Researcher: The target is an HNH endonuclease family protein from Corynebacterium: MRVVAGRPTVTGYKRERFDVWAGSADCNTRHKVLAAWFGGSVCSLDDDSLREIPDPYTGDPVGAHEVDIDHIYPLAAAWDFGAYTWDAERRRRFGNDIETNLVPTRSAVNRDKGDASPAEWLPEDTKACDYSHRYLAVAIKWDLPVSSADWKAMATACGIRARKGTK

The starting design is a 64-residue minibinder: SVEEDAEEIKSAFREAAQNGNGDKDEVKKLLKSFKEKVKKSNLDPEKKEELIDFVEFMYEAVFR

A model of the two together, with the target as the first chain:
């Protein structure tokens, strides 16, 4: 994982470049994420709207019908930081990385985050360090950089001293 | 050198994160060895702290 001076602007970004959501209309990545978090059967159409979980970004209870699926490390950020050089299969795997890069959160929270990196947006204070660990785990897994500002925001969120002259 | 060891441990973190079940004990052993080399180096104490904080933060992120 590398720390870089800033986030470049790279033209050509589209969600389609990441093939989200992979799978069929009835059984795609969104369905799999919902099953993993809310405890329903994978790609079963059972109604699990009564089961709630703590929202990973706010801690507040949310149901499956109240959430969108967020890319922790946003697709547009990944594109700008180097995914534009990847082949299509690697971008597809990144966009559909259920294990590391995808979490459900209340739709309004997802909308407020947008494609922001940690320097621009962090979840509620009590969740900010866990989010920062998840963001770093994605960056490490996919060999993506973080900006110096993102590194400082994440270090601060986890109570680690932010120092000038970062690595 | 410290730079070579830093690249080795970064590669170990990436492999662990990619495999989903990387050998935590092996990575922890590399982390301990790296921290000892940093402590024994001629780096400024402030830079030593920065390097140790950096690799510990990465370890916590991968194995949280």
């Amino acid at each position: 994982m590398r720390v870089v001076a800033g986030r470049p602007t790279v033209t050509g970004y589209k969600r389609e470049r990441f093939d989200v959501w992979a799978g069929s209309a009835d059984c795609n990545t969104r369905h799999k994420v919902l099953a993993a978090w809310f405890g329903g059967s994978v790609c079963s159409l059972d109604d699990d709207s009564l089961r709630e979980i703590p929202d990973p970004y706010t801690g507040d209870p949310v149901g499956a019908h109240e959430v969108d699926i967020d890319h922790i490390y946003p697709l547009a950020a990944a594109w700008d930081f180097g995914a534009y050089t990847w082949d299509a299969e690697r971008r597809r795997r990144f966009g559909n990385d259920i294990e590391t890069n995808l979490v459900p959160t209340r739709s309004a929270v997802n909308r407020d985050k947008g494609d922001a990196s940690p320097a621009e947006w962090l979840p509620e204070d009590t969740k900010a360090c866990d989010y920062s660990h998840r963001y770093l785990a994605v960056a490490i897994k996919w060999d993506l950089p973080v900006s110096s500002a993102d590194w400082k925001a994440m270090a601060t969120a986890c109570g680690i001293r932010a120092r000038k002259g970062t690595k | 050198s410290v730079e070579e060891d830093a690249e080795e441990i970064k590669s170990a973190f990436r492999e662990a994160a990619q495999n989903g079940n990387g050998d935590k004990d092996e990575v922890k052993k590399l982390l301990k060895s790296f921290k000892e080399k940093v402590k024994k180096s001629n780096l400024d104490p402030e830079k030593k702290e920065e390097l140790i904080d950096f690799v510990e933060f990465m370890y916590e992120a991968v194995f949280r």

How does it sit?

Modeller: Every structure and binding outcome here is computed from modelled complexes, not measured. The binder's third helix lays F54, F57, M58, A61 and V62 across a largely nonpolar target patch including M1, L136, I140, W151 and I160. From its first helix, R14 forms a salt bridge with target D143, while A17 and Q18 meet target K141.

Researcher: Take F to Y at position 13 and R to K at 14. F13 grazes target I140; R14 rests on it and pairs with D143. Is predicted binding tighter or looser than at the start?

Modeller: Far looser, with no reliable pose. Lysine keeps the charge but may not reproduce arginine's reach and hydrogen bonding; tyrosine's added hydroxyl could also be responsible.

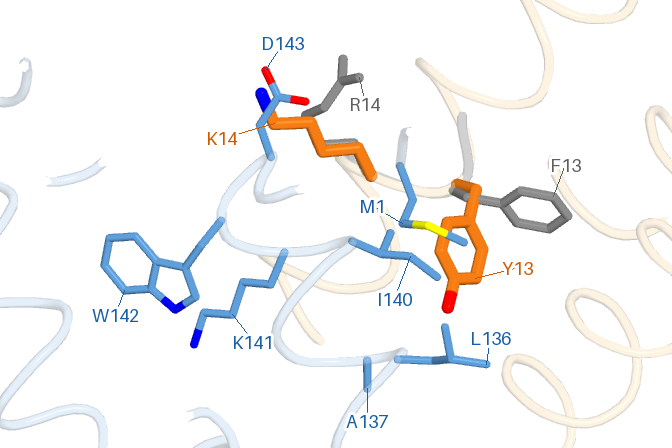
Positions 13 (F to Y) and 14 (R to K), overlaid on the earlier pose near target I140 and D143, with old side chains gray, new ones orange and target residues blue. These views use one predicted model apiece and draw its polar contacts as dashes; only those that persist from model to model count as bonds in the text.

Researcher: Tell me if F to M at position 54 with F to L at 57 compromises binding. F54 touches target M1 and W151; F57 spans H133, L136, W151, M154, A155, C158 and I160.

Modeller: It doesn't; predicted binding strengthens, and this becomes the running best. M54 keeps target W151, and L57 keeps L136, W151, C158 and I160, while binder R64 leaves target H133. Smaller, more flexible side chains may settle more comfortably here, though neither mutation can be credited alone.

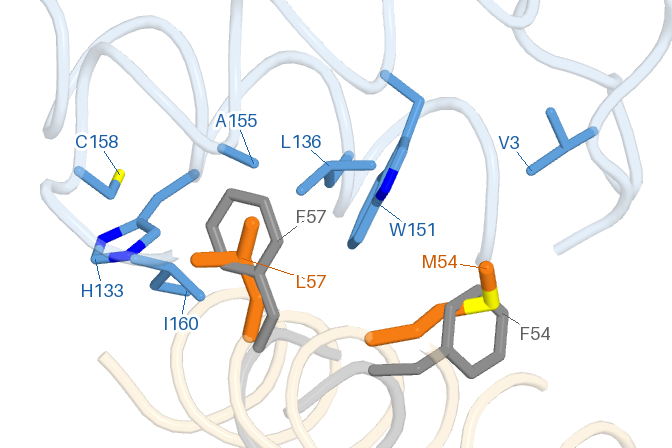
Positions 54 (F to M) and 57 (F to L) beside target L136, W151 and I160.

Researcher: Explain what Q to G at position 18 with M to Y at 58 does. Q18 hydrogen-bonds to target K141's backbone; M58 lies against target M1 and I140.

Modeller: It severely impairs predicted binding, leaving the placement uncertain. Glycine removes that hydrogen bond, and tyrosine may be too bulky for methionine's space.

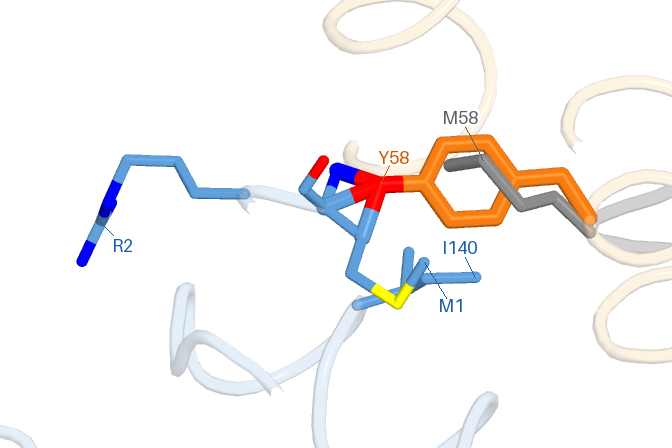
Position 58 (M to Y) beside target M1 and I140.

Researcher: True or false: L to F at position 57 with M to L at 58 binds less tightly than the running best. L57 sits against target W151 and its neighbours, M58 against M1 and I140.

Modeller: True, as predicted. F57 regains target H133, M154 and A155, while L58 keeps I140 and trades M1 for W151. Broader contact needn't mean a better fit, and branched leucine may suit position 58 less well.

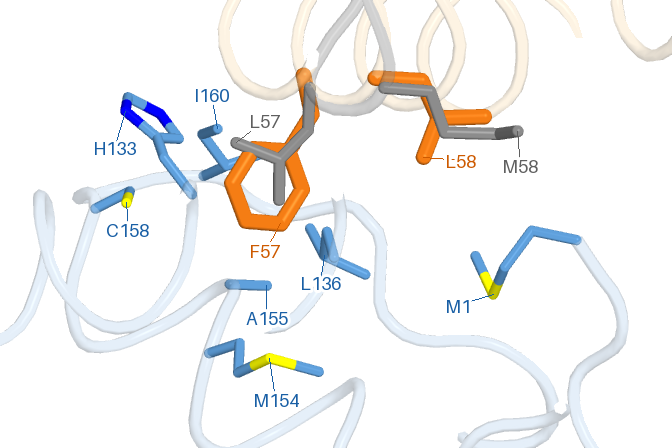
Positions 57 (L to F) and 58 (M to L) near target M1, H133 and L136.

Researcher: Now L to K at position 57, again with M to L at 58, replacing the same nonpolar contacts. Tighter or looser?

Modeller: Far looser in the prediction, with no dependable pose. Only position 57 differs from the previous candidate, implicating lysine, probably because burying a charge among nonpolar groups is costly.

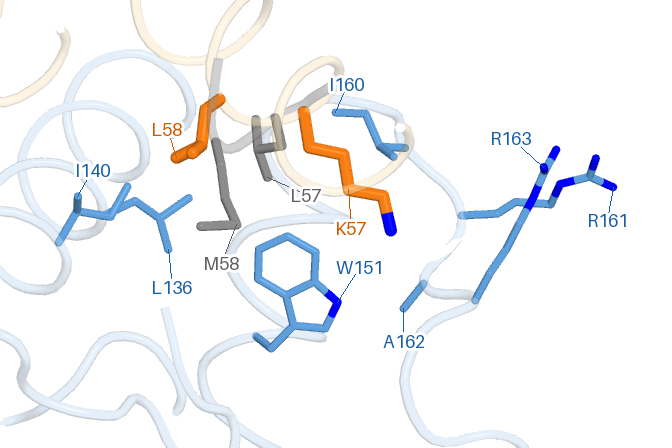
Positions 57 (L to K) and 58 (M to L) near target L136, I140 and W151.

Researcher: Tell me if D to M at position 53 with L to P at 57 compromises binding. Both original residues touch target I160.

Modeller: Yes, predicted binding suffers badly, and no clear arrangement emerges. Proline lacks a backbone amide hydrogen and likely disrupts the binding helix, obscuring methionine's effect.

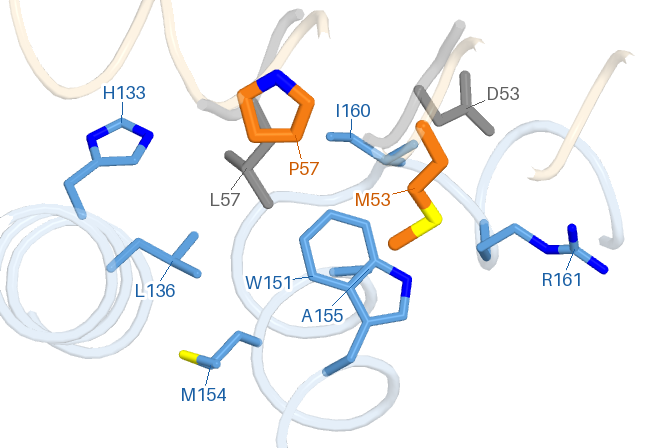
Positions 53 (D to M) and 57 (L to P), overlaid on the earlier pose near target W151 and I160.

Researcher: Explain the effect of K to Q at position 10, R to M at 14, E to M at 50 and R to F at 64. K10 brushes target M1, R14 pairs with D143, E50 currently has no stable partner, and R64 lies against R134.

Modeller: Predicted binding is greatly impaired, and the pose is unresolved. Losing R14's salt bridge is a plausible cause, but the other mutations could contribute.

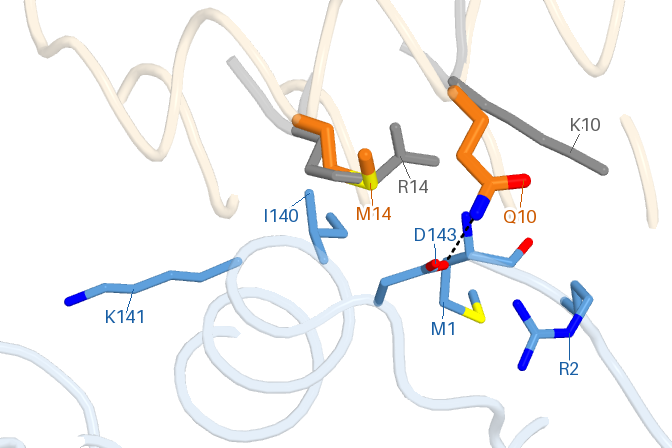
Positions 10 (K to Q) and 14 (R to M) near target M1, I140 and D143.

Researcher: True or false: N to G at position 42 with K to E at 47 loosens binding. Neither original residue consistently touches the target.

Modeller: False; predicted binding is roughly equal, so the running best stays. Both replacements also stay clear of the target, which probably explains why even a charge reversal is tolerated.

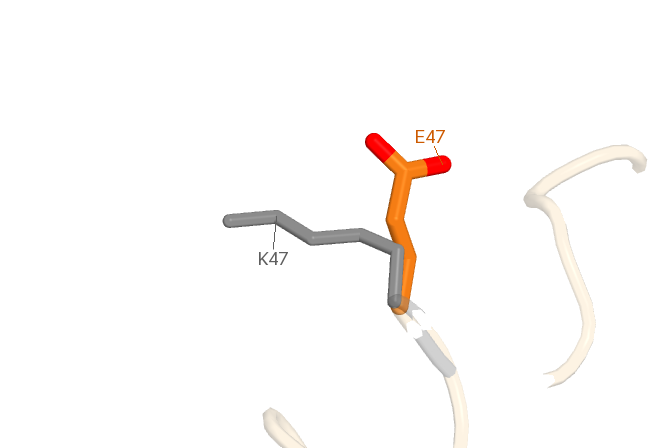
Position 47 (K to E), with no target residue close enough to draw.

Researcher: Consider R to P at position 14 and A to R at 61. R14 pairs with target D143; A61 nestles against H133 and L136. Tighter or looser?

Modeller: Much looser by prediction, without a trustworthy pose. Proline removes the salt bridge and may bend the first helix, while arginine probably overcrowds alanine's site.

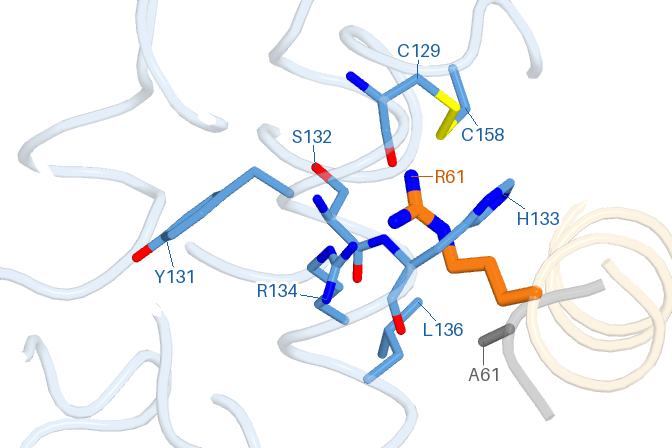
Position 61 (A to R), overlaid on the earlier pose near target H133 and L136.

Researcher: Tell me if F to N at position 13 with L to A at 57 compromises binding. F13 skims target I140; L57 meets L136, W151, C158 and I160.

Modeller: Yes, heavily; the model finds no convincing complex. Alanine likely leaves the patch underfilled, and asparagine may weaken the binder's own packing.

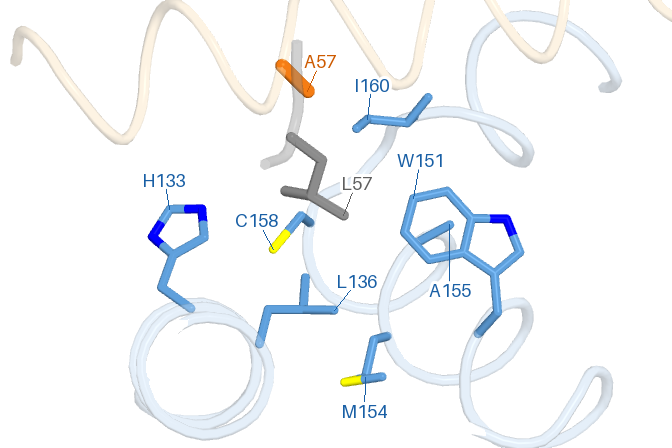
Position 57 (L to A), overlaid on the earlier pose near target L136 and W151.

Researcher: Explain what E to G at position 50 with R to Q at 64 does. E50 lacks a lasting contact; R64 touches target R134 despite their like charges.

Modeller: It impairs predicted binding. G50 grazes target T166, and Q64 packs against and hydrogen-bonds to H133. Those contacts don't explain the decline; glycine may destabilize the helix.

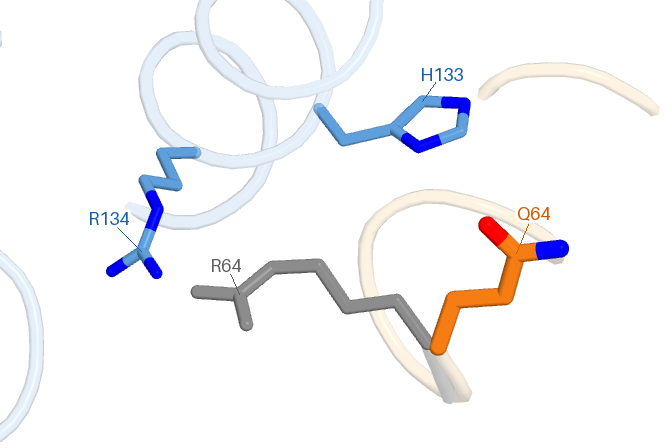
Position 64 (R to Q) beside target H133 and R134.

Researcher: True or false: binding loosens with L to N at position 57, M to G at 58, E to K at 60 and A to D at 61. L57 and M58 cover the nonpolar patch; E60 and A61 touch target H133.

Modeller: True, and sharply so in the prediction, which yields no credible pose. Together these mutations strip much of the helix's nonpolar face, presumably leaving little to pack with.

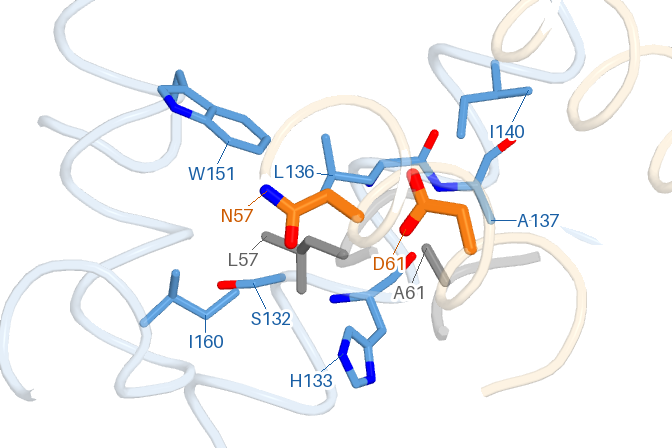
Positions 57 (L to N) and 61 (A to D), overlaid on the earlier pose near target H133 and L136.

Researcher: Next is D to N at both positions 23 and 53. D23 makes no regular target contact; D53 leans on target I160. Tighter or looser?

Modeller: Tighter, as modelled, and both mutations carry into the running best. N53 keeps target I160 and adds a hydrogen bond to R161's backbone. Asparagine can donate hydrogen bonds, unlike aspartate, which plausibly helps. N23 remains off the interface, though its contribution isn't separated.

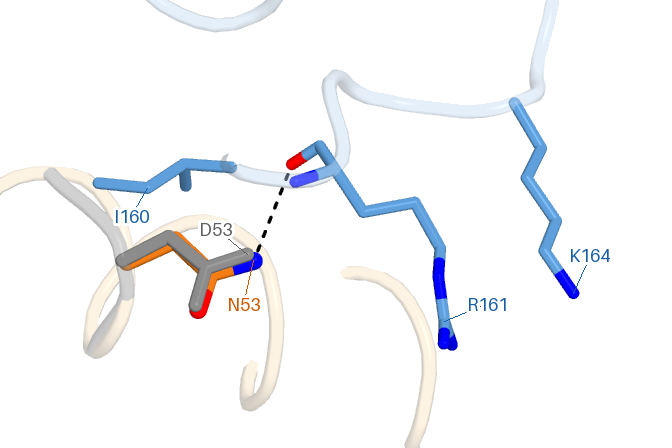
Position 53 (D to N) beside target I160 and R161.

Researcher: Tell me if E to Y at position 50, L to F at 57, A to H at 61 and R to Q at 64 compromise binding. E50 now pairs with target R163, L57 touches the W151 patch, A61 meets H133 and L136, and R64 meets R134.

Modeller: Yes, predicted binding falls steeply, with no settled pose. Larger rings at both 57 and 61 may crowd each other, and E50's salt bridge is forfeited.

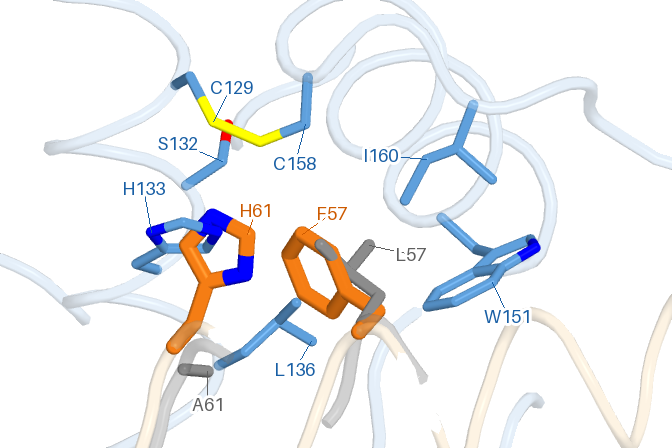
Positions 57 (L to F) and 61 (A to H), overlaid on the earlier pose near target H133 and L136.

Researcher: Explain what R to F at position 14 with R to M at 64 does. These arginines contact target D143 and R134, respectively.

Modeller: It greatly impairs predicted binding. F14 only brushes target I140, K141 and D143, and M64 only brushes H133. Binder E60 gains a hydrogen bond to target H133, apparently too little to offset the lost salt bridge and packing.

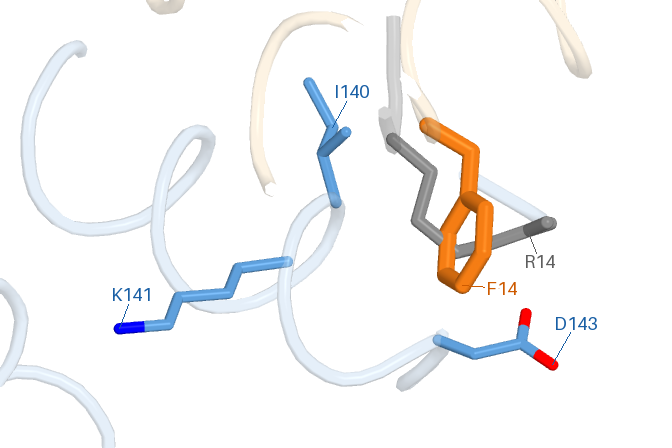
Position 14 (R to F) beside target I140, K141 and D143.

Researcher: True or false: A to F at position 17 with R to E at 64 loosens binding. A17 sits against target K141, R64 against R134.

Modeller: True; predicted binding is far weaker and the placement unreliable. Glutamate should complement target R134, so I suspect phenylalanine's bulk, but neither mutation is isolated.

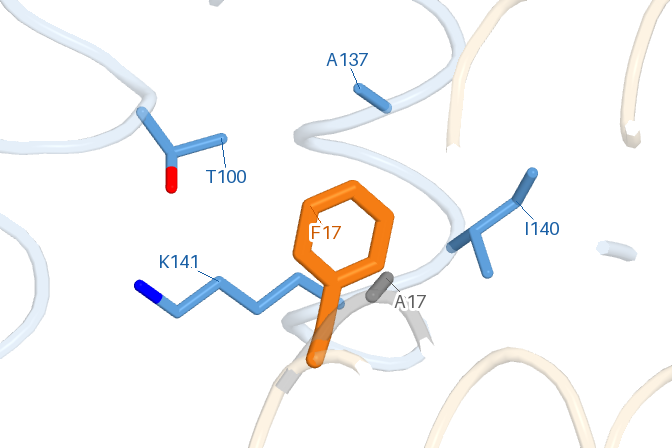
Position 17 (A to F) near target A137, I140 and K141.

Researcher: Take Q to H at position 18, E to P at 49, L to P at 57 and E to D at 60. The originals meet target K141, R161, the W151 patch and H133, respectively. Tighter or looser?

Modeller: Predicted to be far looser, with no well-defined complex. Two prolines probably break the third helix, masking the other mutations.

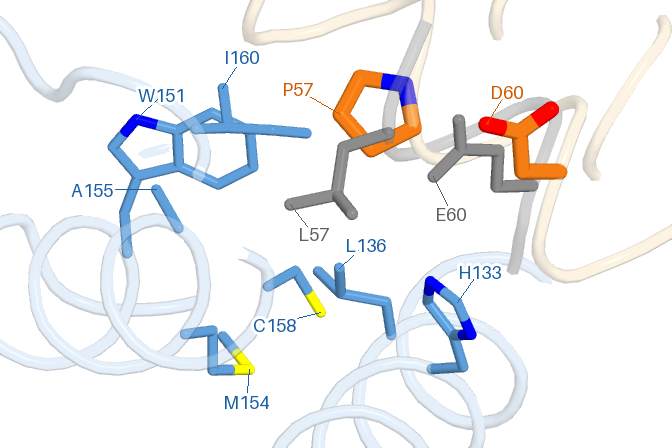
Positions 57 (L to P) and 60 (E to D), overlaid on the earlier pose near target H133 and W151.

Researcher: Tell me if N to I at position 53 with L to F at 57 compromises binding. N53 hydrogen-bonds to target R161's backbone; both touch I160.

Modeller: No, predicted binding is about the same, and the running best stays. I53 loses the hydrogen bond and merely skims target I160 and R161. F57 adds target H133 and M154, while binder E60 loses H133. Gains and losses may cancel, and phenylalanine is evidently tolerable here.

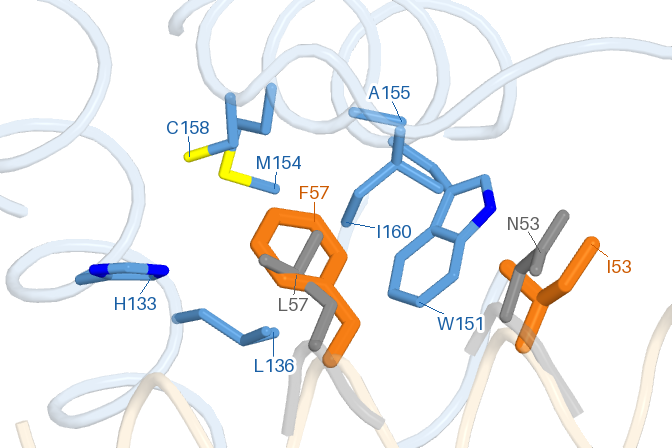
Positions 53 (N to I) and 57 (L to F) near target H133, W151 and I160.

Researcher: Explain the effect of F to L at position 13, K to Q at 24, K to A at 29 and V to A at 38. F13 grazes target I140; the others make no persistent target contact.

Modeller: They enhance predicted binding and are carried forward. L13 still just grazes target I140 and the others stay clear, so their contacts don't explain it. Internal packing or reduced positive charge might.

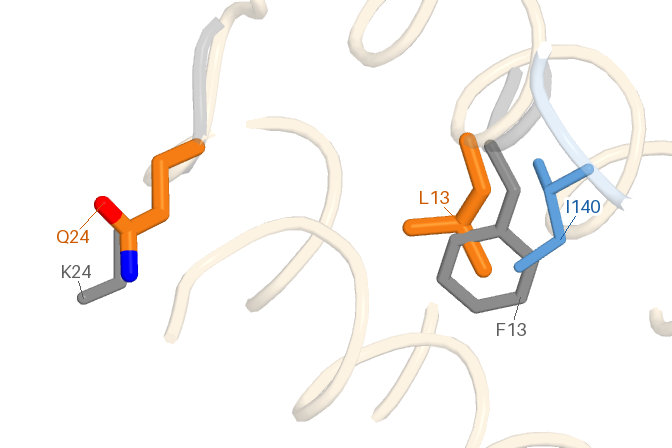
Positions 13 (F to L) and 24 (K to Q), with target I140.

Researcher: Which design is best overall?

Modeller: That candidate, with a confidently modelled interface and much stronger predicted binding than the start: SVEEDAEEIKSALREAAQNGNGNQDEVKALLKSFKEKAKKSNLDPEKKEELINMVELMYEAVFR

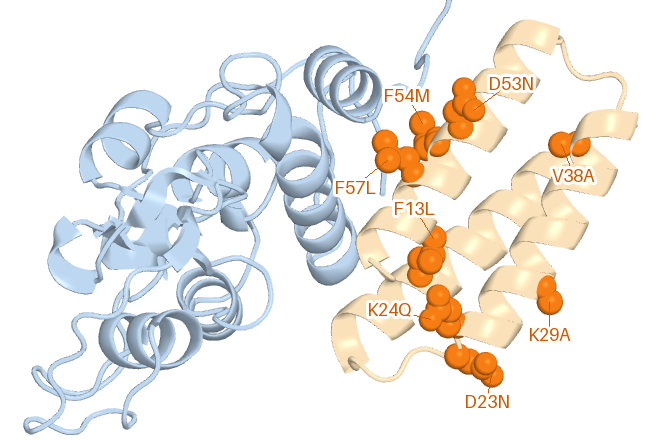
The final complex, with the target pale blue, the binder pale orange and side chains differing from the start as orange spheres.

Researcher: What does this target want from a binder?

Modeller: The predictions favor an unbroken helix with a nonpolar face: methionine at 54 against target V3 and W151, leucine at 57 against L136, W151, C158 and I160, and methionine at 58 against M1 and I140. Phenylalanine can also serve at 57. Small A61 fits beside target H133 and L136, and V62 covers I140.

Around that face, they favor R14 pairing with target D143, small A17 beside K141, and amides at 18 and 53 bonding to the backbones of target K141 and R161. Binder E46 bonds to target K164's backbone, while binder E60 and R64 rest against target H133 and R134.

They disfavor helical prolines, polar or tiny residues at 57, bulk at 17 and 61, and replacing R14 or R64. Since mutations always come in groups, these single-position preferences remain inferences.